Engineer: The target is the arginine repressor from Actinomycetaceae, possibly only one domain of it. Its sequence is: MRRIMVTKAARLARIIAIVDTHPVGSQGELRQLLADEGIDVTQATLSRDLEELRARKVLDADGKRTYKIPSPGVIAEKESPAVLYLKRWAREVMVSAKSASNQIVLRTPPGAAQLLASALDRAVLDGVLGCIAGDDTVLVITESDERAGALVQHLIDIAHSASND

The binder is a 91-residue minibinder, and its starting sequence is: SGSSYARFAEAAPYMTRPEQIREFAALLGRPARIPLEDLSERMAHVSELILDDGEFSEREKRELLEDAAEYYGRELRRFIRSLARMVEAFL

Predicted complex (target, then binder):
């Protein structure tokens, strides 16, 4: 059996594909299926991989408990945990949001900029290249002036919305 | 659940390592750095996956839970060191 050197991202993608196509009832079984493809992983690493993928063991149609991994599309349709986290911190700490060219300046109370920046990083918003935080200021860099303007409006809407409405 | 992840899997061998990390983080909705407030929830979740698997022996459960505690403990210590540096920079 040929060993395949893969990145973490590639390993996780294979775990998803295997779980989607096989009724996997135990982590030992999953580890063997990965080994059959030449991917060696420790059991401890695999358990943490499954947590990162948000895996759950659920009762299937045949009455067996098998591992399932939620679809990214389903998460996006129900507002992902990352977007909910951003909404929470935008409501709690975002004082203002303004754009200048492709840049956004977010203001927060003293000491809170890192929390808001972490929420933005977690959300991985479309059109955002990255952000940096000071003590009360977050600078967000976007792909274009239009993206910056649209994102500012989105953040303002988030900050004014009722919880999960 | 296959199309977004399947497209990533097909493209991943042709990406640089930074590109793979960024694109996969976007698919998962999780940052590369674990936020402090998530550590307890993630530890609890990995513990449930270990305890509820059904085929681990009691020795294996203990060993895997100890490994998880060490892993998330290192993440907490990294956060604390980063906080200490931030405090030092303000002095």

The structures we discuss are computed models, and whether a substitution helps, hurts or leaves binding alone is also a computed judgment, not a measurement.

The first mutant is Q20A + Y72W. In the template, Q20 on the binder's helix 2 hydrogen-bonds to target T7, while Y72 on helix 3 only just reaches target E51. After both substitutions, how well does the binder bind?

Analyst: Probably much less well than before; the predicted loss is large, so the template stays as it is. The model no longer settles on a reliable bound arrangement, which leaves no new contacts to read. A20 cannot make the side-chain hydrogen bond that Q20 made, but with W72 present too, the blame can't be assigned.

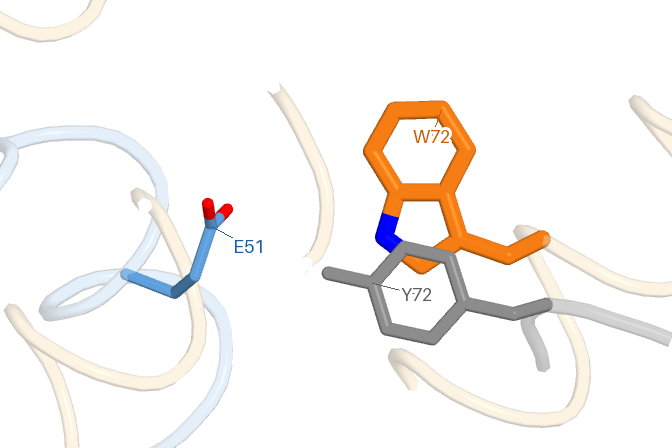
Y72W near target E51, with the old side chain in gray, the new one in orange and the target in blue, the mutant being laid onto the earlier pose. The close-ups each come from a single predicted structure, whose polar contacts are dashed; only those that persist from model to model count as bonds in the text.

Engineer: Next is A32L, on helix 2. A32 has no steady contact with the target. If it were adopted, would it be worth keeping for binding purposes?

Analyst: Yes, binding is predicted to improve, and A32L joins the template. L32 makes no steady target contact either. Instead the whole binder shifts: R30 gains a salt bridge with target E92, and P31 now rests against W89 and E92. In exchange, H45 loses its packing on R56 and I50 its packing on S47. The new contacts near E92 may account for the gain, but why a leucine at 32 brings the shift isn't clear from the contacts.

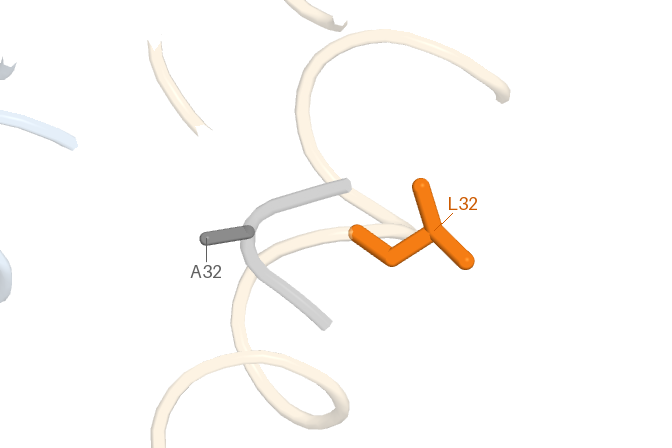
A32L, with the old binder laid onto the new pose and no target residue close enough to be drawn.

Engineer: Now G2Y + M86Y. G2, in the N-terminal loop, lies at the edge of target R91, A159 and H160. M86, on helix 3, packs against G111 and A112. Does this pair push the predicted affinity up or down?

Analyst: Down, by prediction, so neither substitution is carried forward. The pose moves again, and neither tyrosine finds a steady contact. P31 loses W89 and E92, and I34 loses Y85. Two bulky rings may not fit the existing arrangement, though the pair doesn't show which one matters.

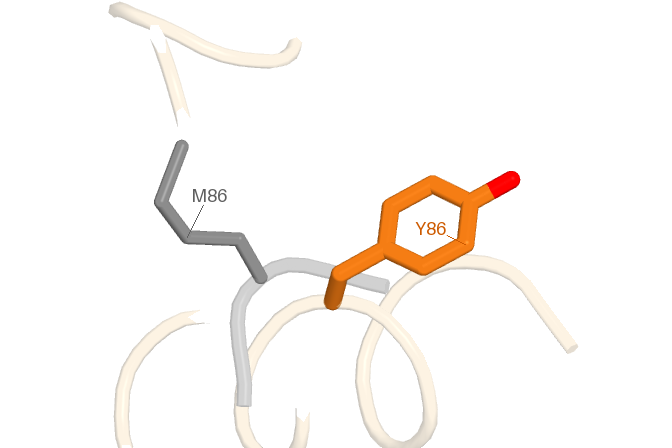
M86Y, with the old binder laid onto the new pose and no target residue close enough to be drawn.

Engineer: Take Y71F on helix 3. Y71 packs on target R48. Does losing the hydroxyl impair binding?

Analyst: No; predicted binding is left about intact, and the template keeps Y71. F71 packs on R48 just as the tyrosine does. The likely reading is that the aromatic ring does the work here and the hydroxyl adds little.

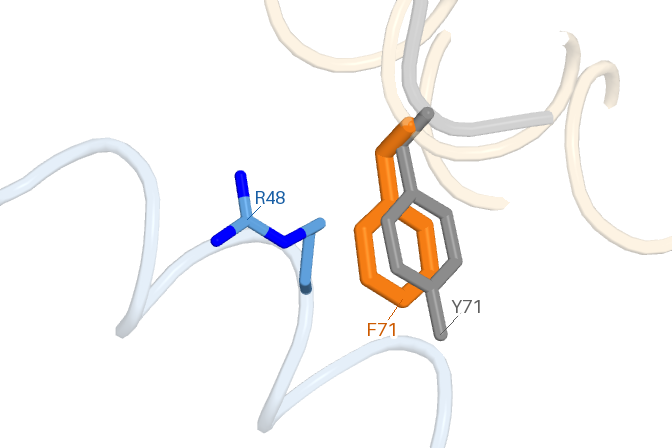
Y71F beside target R48.

Engineer: P31F next. P31 sits near the start of helix 2 and packs on target W89 and E92. If phenylalanine went in, would the complex be more or less stable?

Analyst: More stable, according to the prediction, and P31F enters the template. F31 keeps W89 and E92 and adds V93. Elsewhere, S3 now packs on E92, and I50 regains S47. A larger, aromatic side chain probably covers this partly greasy patch better than proline does, and since this substitution is made alone, the gain belongs to it.

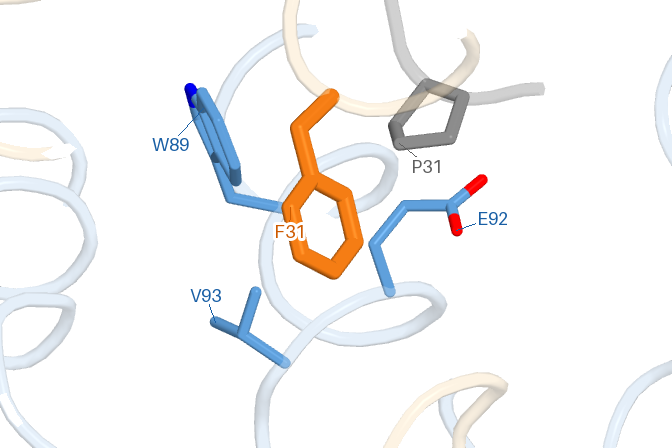
P31F against target W89, E92 and V93.

Engineer: Consider Y5F, on helix 1. The backbone of Y5 hydrogen-bonds to the backbone of target E92, and its side chain packs on V95 and P109. After the substitution, how well does the binder bind?

Analyst: Probably about as well as before, so Y5 stays in the template. F5 retains the backbone hydrogen bond and both packing contacts. As at position 71, the ring seems to be enough, with no clear need for the hydroxyl.

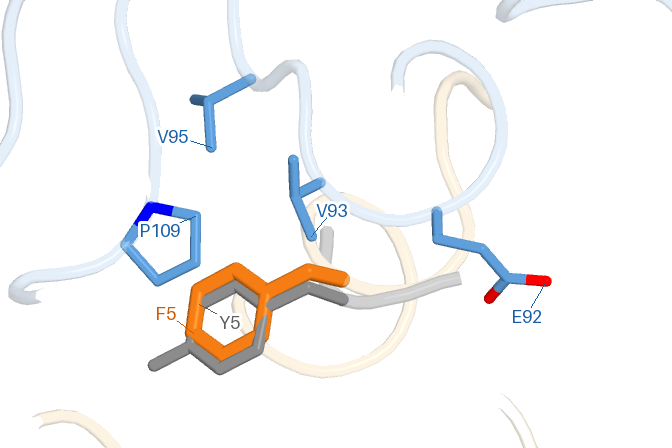
Y5F near target E92, V93, V95 and P109.

Engineer: The next mutant is G2F + F79D. G2 only grazes target A159 and H160, while F79 on helix 3 packs on W89 and L115. Would the pair be worth keeping for binding?

Analyst: Not especially; predicted binding barely changes, and the template is untouched. F2 finds no steady contact. D79 gives up W89, still packs on L115 and hydrogen-bonds to Y85. At the N-terminus, S3 lets go of R91, E92 and M94, while A6 gains a backbone hydrogen bond with E92 and packs on V93. The lost and gained contacts may roughly offset each other.

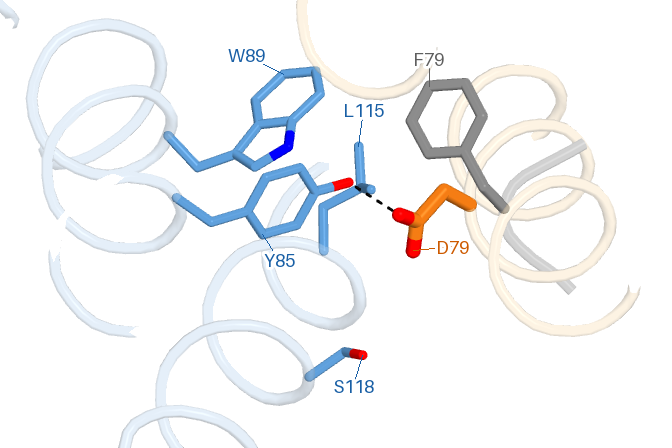
F79D among target Y85, W89, L115 and S118.

Engineer: What about L49M? L49 lies late in helix 2, where its backbone hydrogen-bonds to target Q27 and its side chain packs on L50 and E51. Up or down?

Analyst: Neither direction, it seems, so the template keeps L49. M49 still packs on L50 and E51 and adds A55, but the backbone hydrogen bond to Q27 is gone. D53 also loses its hydrogen bond to Y67, and R85 its packing on P110. One nonpolar side chain replaces another, which may be why the prediction hardly moves.

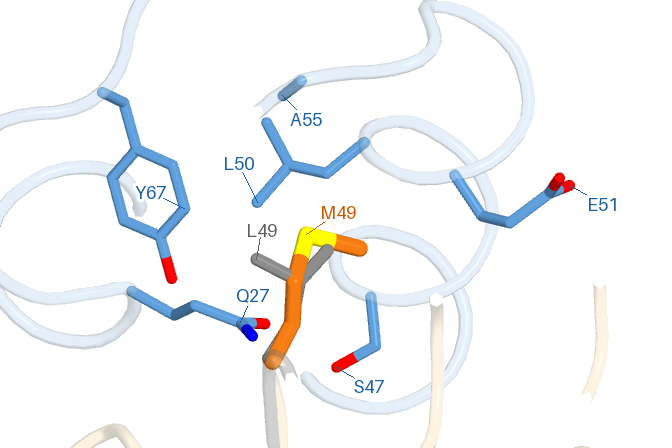
L49M near target Q27, S47, L50, E51, A55 and Y67.

Engineer: Now E41D + F79N. E41, in the middle of helix 2, has no steady target contact, and F79 packs on W89 and L115. Does this pair impair binding?

Analyst: No, the prediction is that it improves binding, and both substitutions go into the template. D41 forms a salt bridge with target R54, although it also sits close to E51, which carries the same charge. N79 gives up W89 but keeps L115, and M86 now packs on P109. The new salt bridge is a plausible contributor, but the two changes arrive together and can't be credited separately.

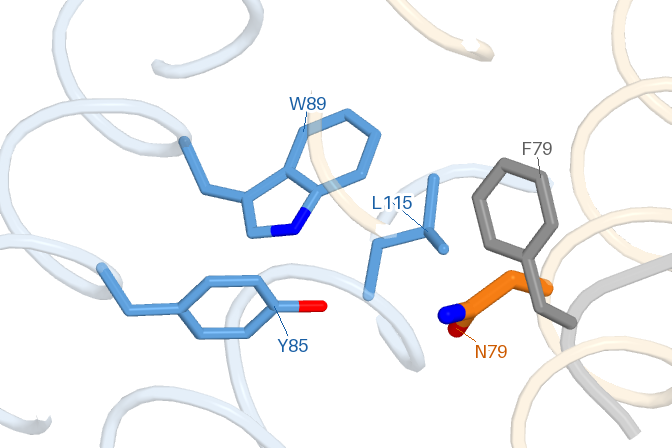
F79N near target Y85, W89 and L115.

Engineer: S1K + D67G follows. S1, at the very N-terminus, hardly meets target H160. D67, on helix 3, packs on A44 and makes a salt bridge with R48. Would the complex be more or less stable?

Analyst: About equally stable, by prediction, and the template doesn't change. K1 is as loosely placed near H160 as S1 was. G67 has no side chain to offer, so both the packing and the salt bridge vanish. That suggests the D67–R48 salt bridge contributes little overall, unless K1 is quietly compensating.

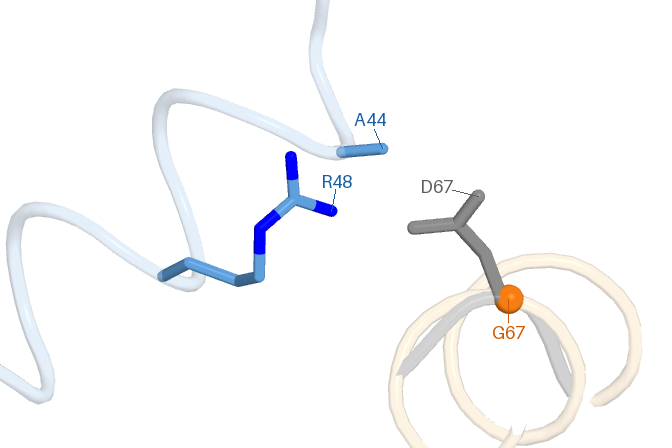
D67G near target A44 and R48.

Engineer: D41E + L49V puts glutamate back at 41. In the template, D41 makes its salt bridge with R54 close to E51, and L49 has its backbone hydrogen bond to Q27 and packs on L50 and E51. How well does this mutant bind?

Analyst: Probably about as well as the template, which therefore keeps D41 and L49. E41 has only a marginal contact with R54. V49 retains the backbone hydrogen bond but loses its packing, and H45 loses a hydrogen bond to R54. So the D41 salt bridge doesn't look decisive, though the accompanying change at 49 clouds that reading.

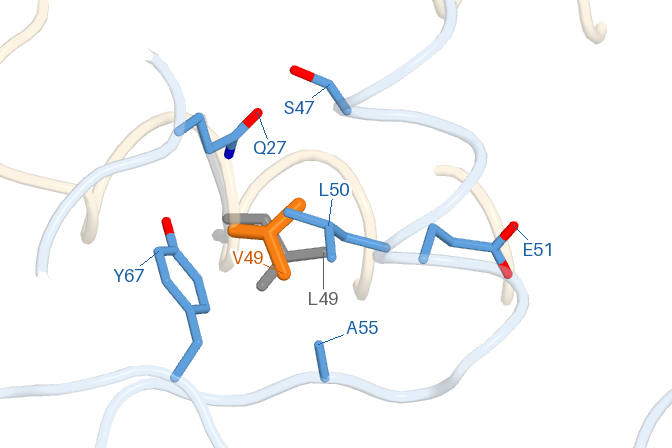
L49V near target Q27, S47, L50, E51, A55 and Y67.

Engineer: R42Y + S82N next. R42, on helix 2, packs on target E51 and R122, with a salt bridge to E51 and an unfavorable like charge near R122. S82, on helix 3, packs on L115. Is the pair worth keeping?

Analyst: No; binding is predicted to decline sharply, and the template stands. Y42 packs on R48 and E51 but, being uncharged, can't form the salt bridge. N82 still packs on L115. Other contacts go too: P35 loses W89, I50 loses S47, and H45 loses its hydrogen bond to R54. Two small gains, L49 on A55 and N79 hydrogen-bonding to Y85, don't offset this. The contacts alone don't fully explain so large a drop, or say which substitution causes it.

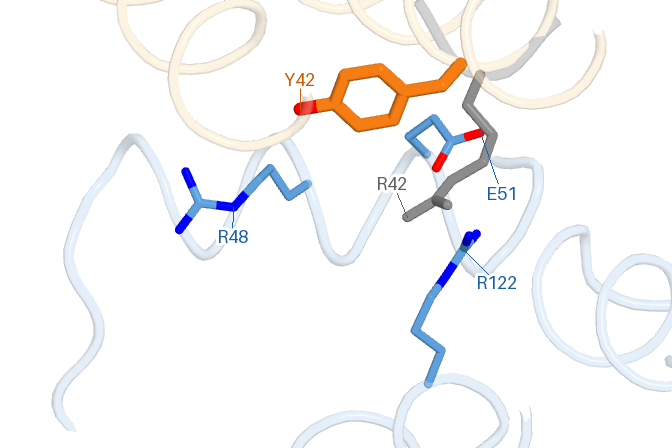
R42Y near target R48, E51 and R122.

Engineer: D52M, at the end of helix 2, removes an aspartate that forms a salt bridge with target R65. Does it push the affinity up or down?

Analyst: Neither, as far as the prediction shows, and D52 remains in the template. M52 comes only marginally close to K57 and R65, and H45 loses its hydrogen bond to R54. The salt bridge with R65 is evidently not essential in the model.

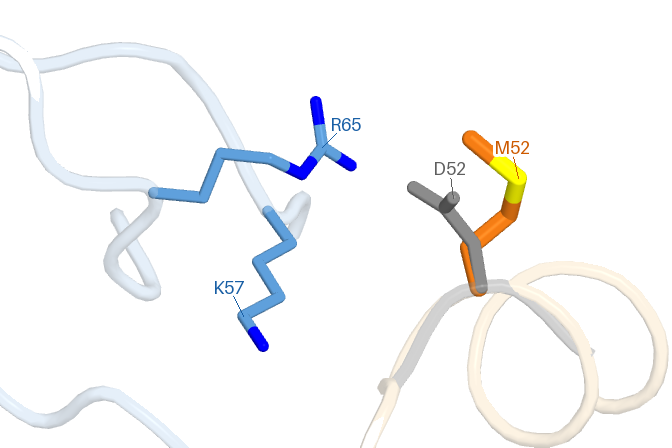
D52M near target K57 and R65.

Engineer: One residue along is D53A, in the loop after helix 2. D53 packs on target S26 and Q27. Its side chain hydrogen-bonds to the backbone of Q27 and to Y67, and its own backbone hydrogen-bonds to K57. Does alanine impair binding?

Analyst: Yes, binding is predicted to be badly impaired, and D53 stays. The mutant has no dependable bound pose, so no replacement contacts can be described. Alanine can't supply the polar side-chain bonds, which is the probable reason. Because D53A is made alone, the large loss traces to this position.

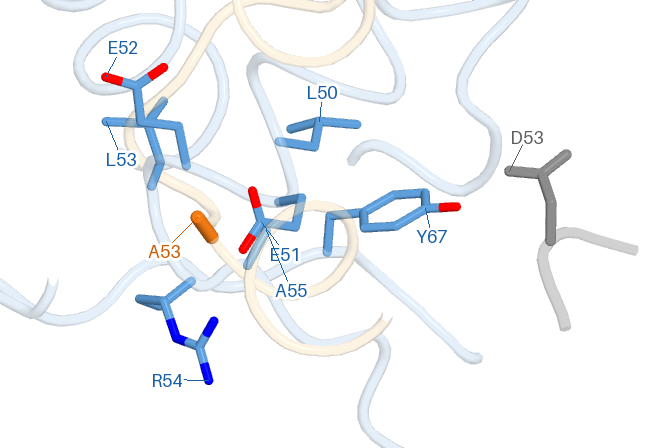
D53A, laid onto the earlier pose, near target residues L50 to A55 and Y67.

Engineer: P35I + Y71F brings back Y71F in a newer template. P35, on helix 2, packs on target W89, and Y71 packs on R48. More or less stable?

Analyst: More stable, by prediction, and both substitutions join the template. I35 still packs on W89, and F71 on R48. R30 adds packing on E92, while R42 loses its salt bridge with E51. Y71F alone made little difference earlier, so P35I is the likelier source of the gain, perhaps through a better nonpolar fit against W89, but the pair doesn't prove it.

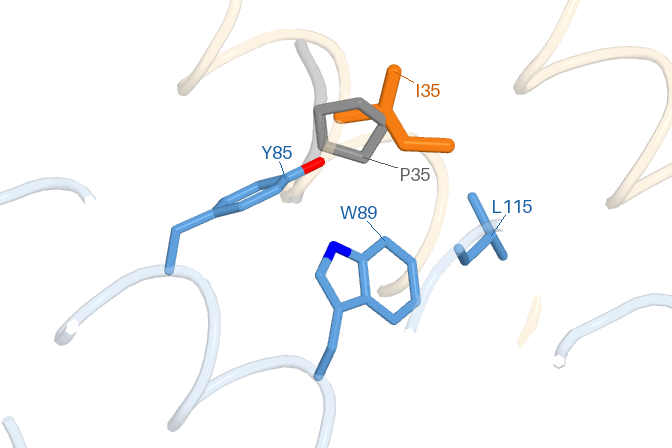
P35I near target Y85, W89 and L115.

Engineer: S1G strips the side chain from the N-terminal residue, which only just reaches target H160. After that, how well does the binder bind?

Analyst: Probably about as well as before, and the template keeps S1. G1 is no closer to H160, and the one other change is that D41 is no longer crowded by E51. A residue with so little contact likely has little to lose.

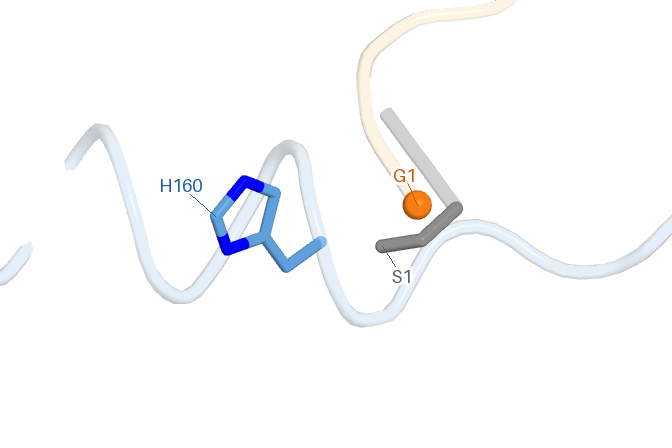
S1G near target H160.

Engineer: S3Y + R85H. S3 packs on target R91, E92 and M94, and its side chain hydrogen-bonds to the backbone of M94. R85, on helix 3, packs on P110, G111 and D135, with a salt bridge to D135. Is this pair worth keeping?

Analyst: Not especially; predicted binding barely changes, so the template stays put. Y3 has no steady contact, and H85 keeps only a hydrogen bond to D135. S4 loses its hydrogen bonds to R91 and E92, and R30 its packing on E92. Against that, Y5 hydrogen-bonds to the backbone of P110 and packs on A112, and A6 gains a backbone hydrogen bond with E92. The N-terminal segment seems able to trade one set of contacts for another.

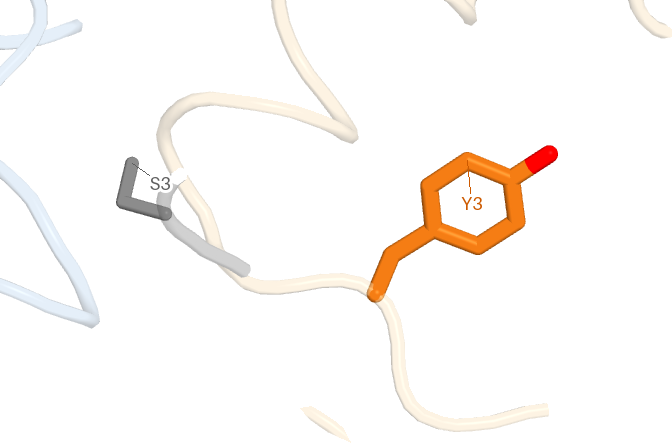
S3Y, with the old binder laid onto the new pose and no target residue close enough to be drawn.

Engineer: Which design comes out best overall, then?

Analyst: The template as it stands after P35I + Y71F. It carries P31F, A32L, P35I, E41D, Y71F and F79N, and is predicted to bind far better than the starting design. Its sequence is: SGSSYARFAEAAPYMTRPEQIREFAALLGRFLRIILEDLSDRMAHVSELILDDGEFSEREKRELLEDAAEFYGRELRRNIRSLARMVEAFL

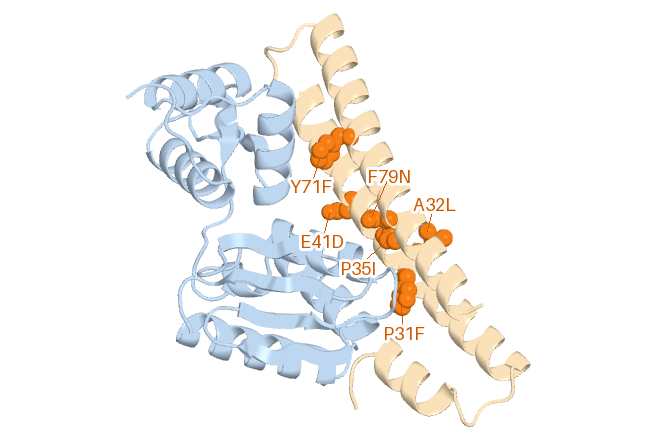
The whole complex, with the target in pale blue, the binder in pale orange and the side chains that differ from the start as orange spheres.

Engineer: What does this target want from a binder?

Analyst: The predictions favor a nonpolar surface at the start of helix 2, facing target W89, E92 and V93. Position 31 wants a large aromatic, the best-supported lesson here because P31F is tested alone. Position 35 seems to prefer isoleucine to proline, with some doubt because Y71F comes with it. Leucine at 32 also helps, for reasons the contacts don't show. R30 suits its place beside the acidic E92, though no substitution tests it.

At the other end of helix 2, keep D53. Its polar contacts with Q27 and Y67 look hard to replace, and alanine there is costly. Not every charged contact matters as much: losing the D52 salt bridge leaves the prediction about level, as does losing the one from D67, tested alongside S1K. Aspartate at 41 can pair with R54, but its own value is unsettled.

Positions 5 and 71 need an aromatic ring more than a hydroxyl. Position 49 accepts methionine, and valine too in a paired test. Position 79 accepts a small polar residue in place of phenylalanine, at least in company with other changes.

As for what to avoid, the predictions warn against Q20A + Y72W and R42Y + S82N, and more mildly against G2Y + M86Y, without saying which partner does the harm. Adding bulk at the N-terminal loop brings no steady contact in any mutant that tries it. The broader lesson is to fill the nonpolar patch around W89, protect D53, and not assume that every salt bridge earns its place.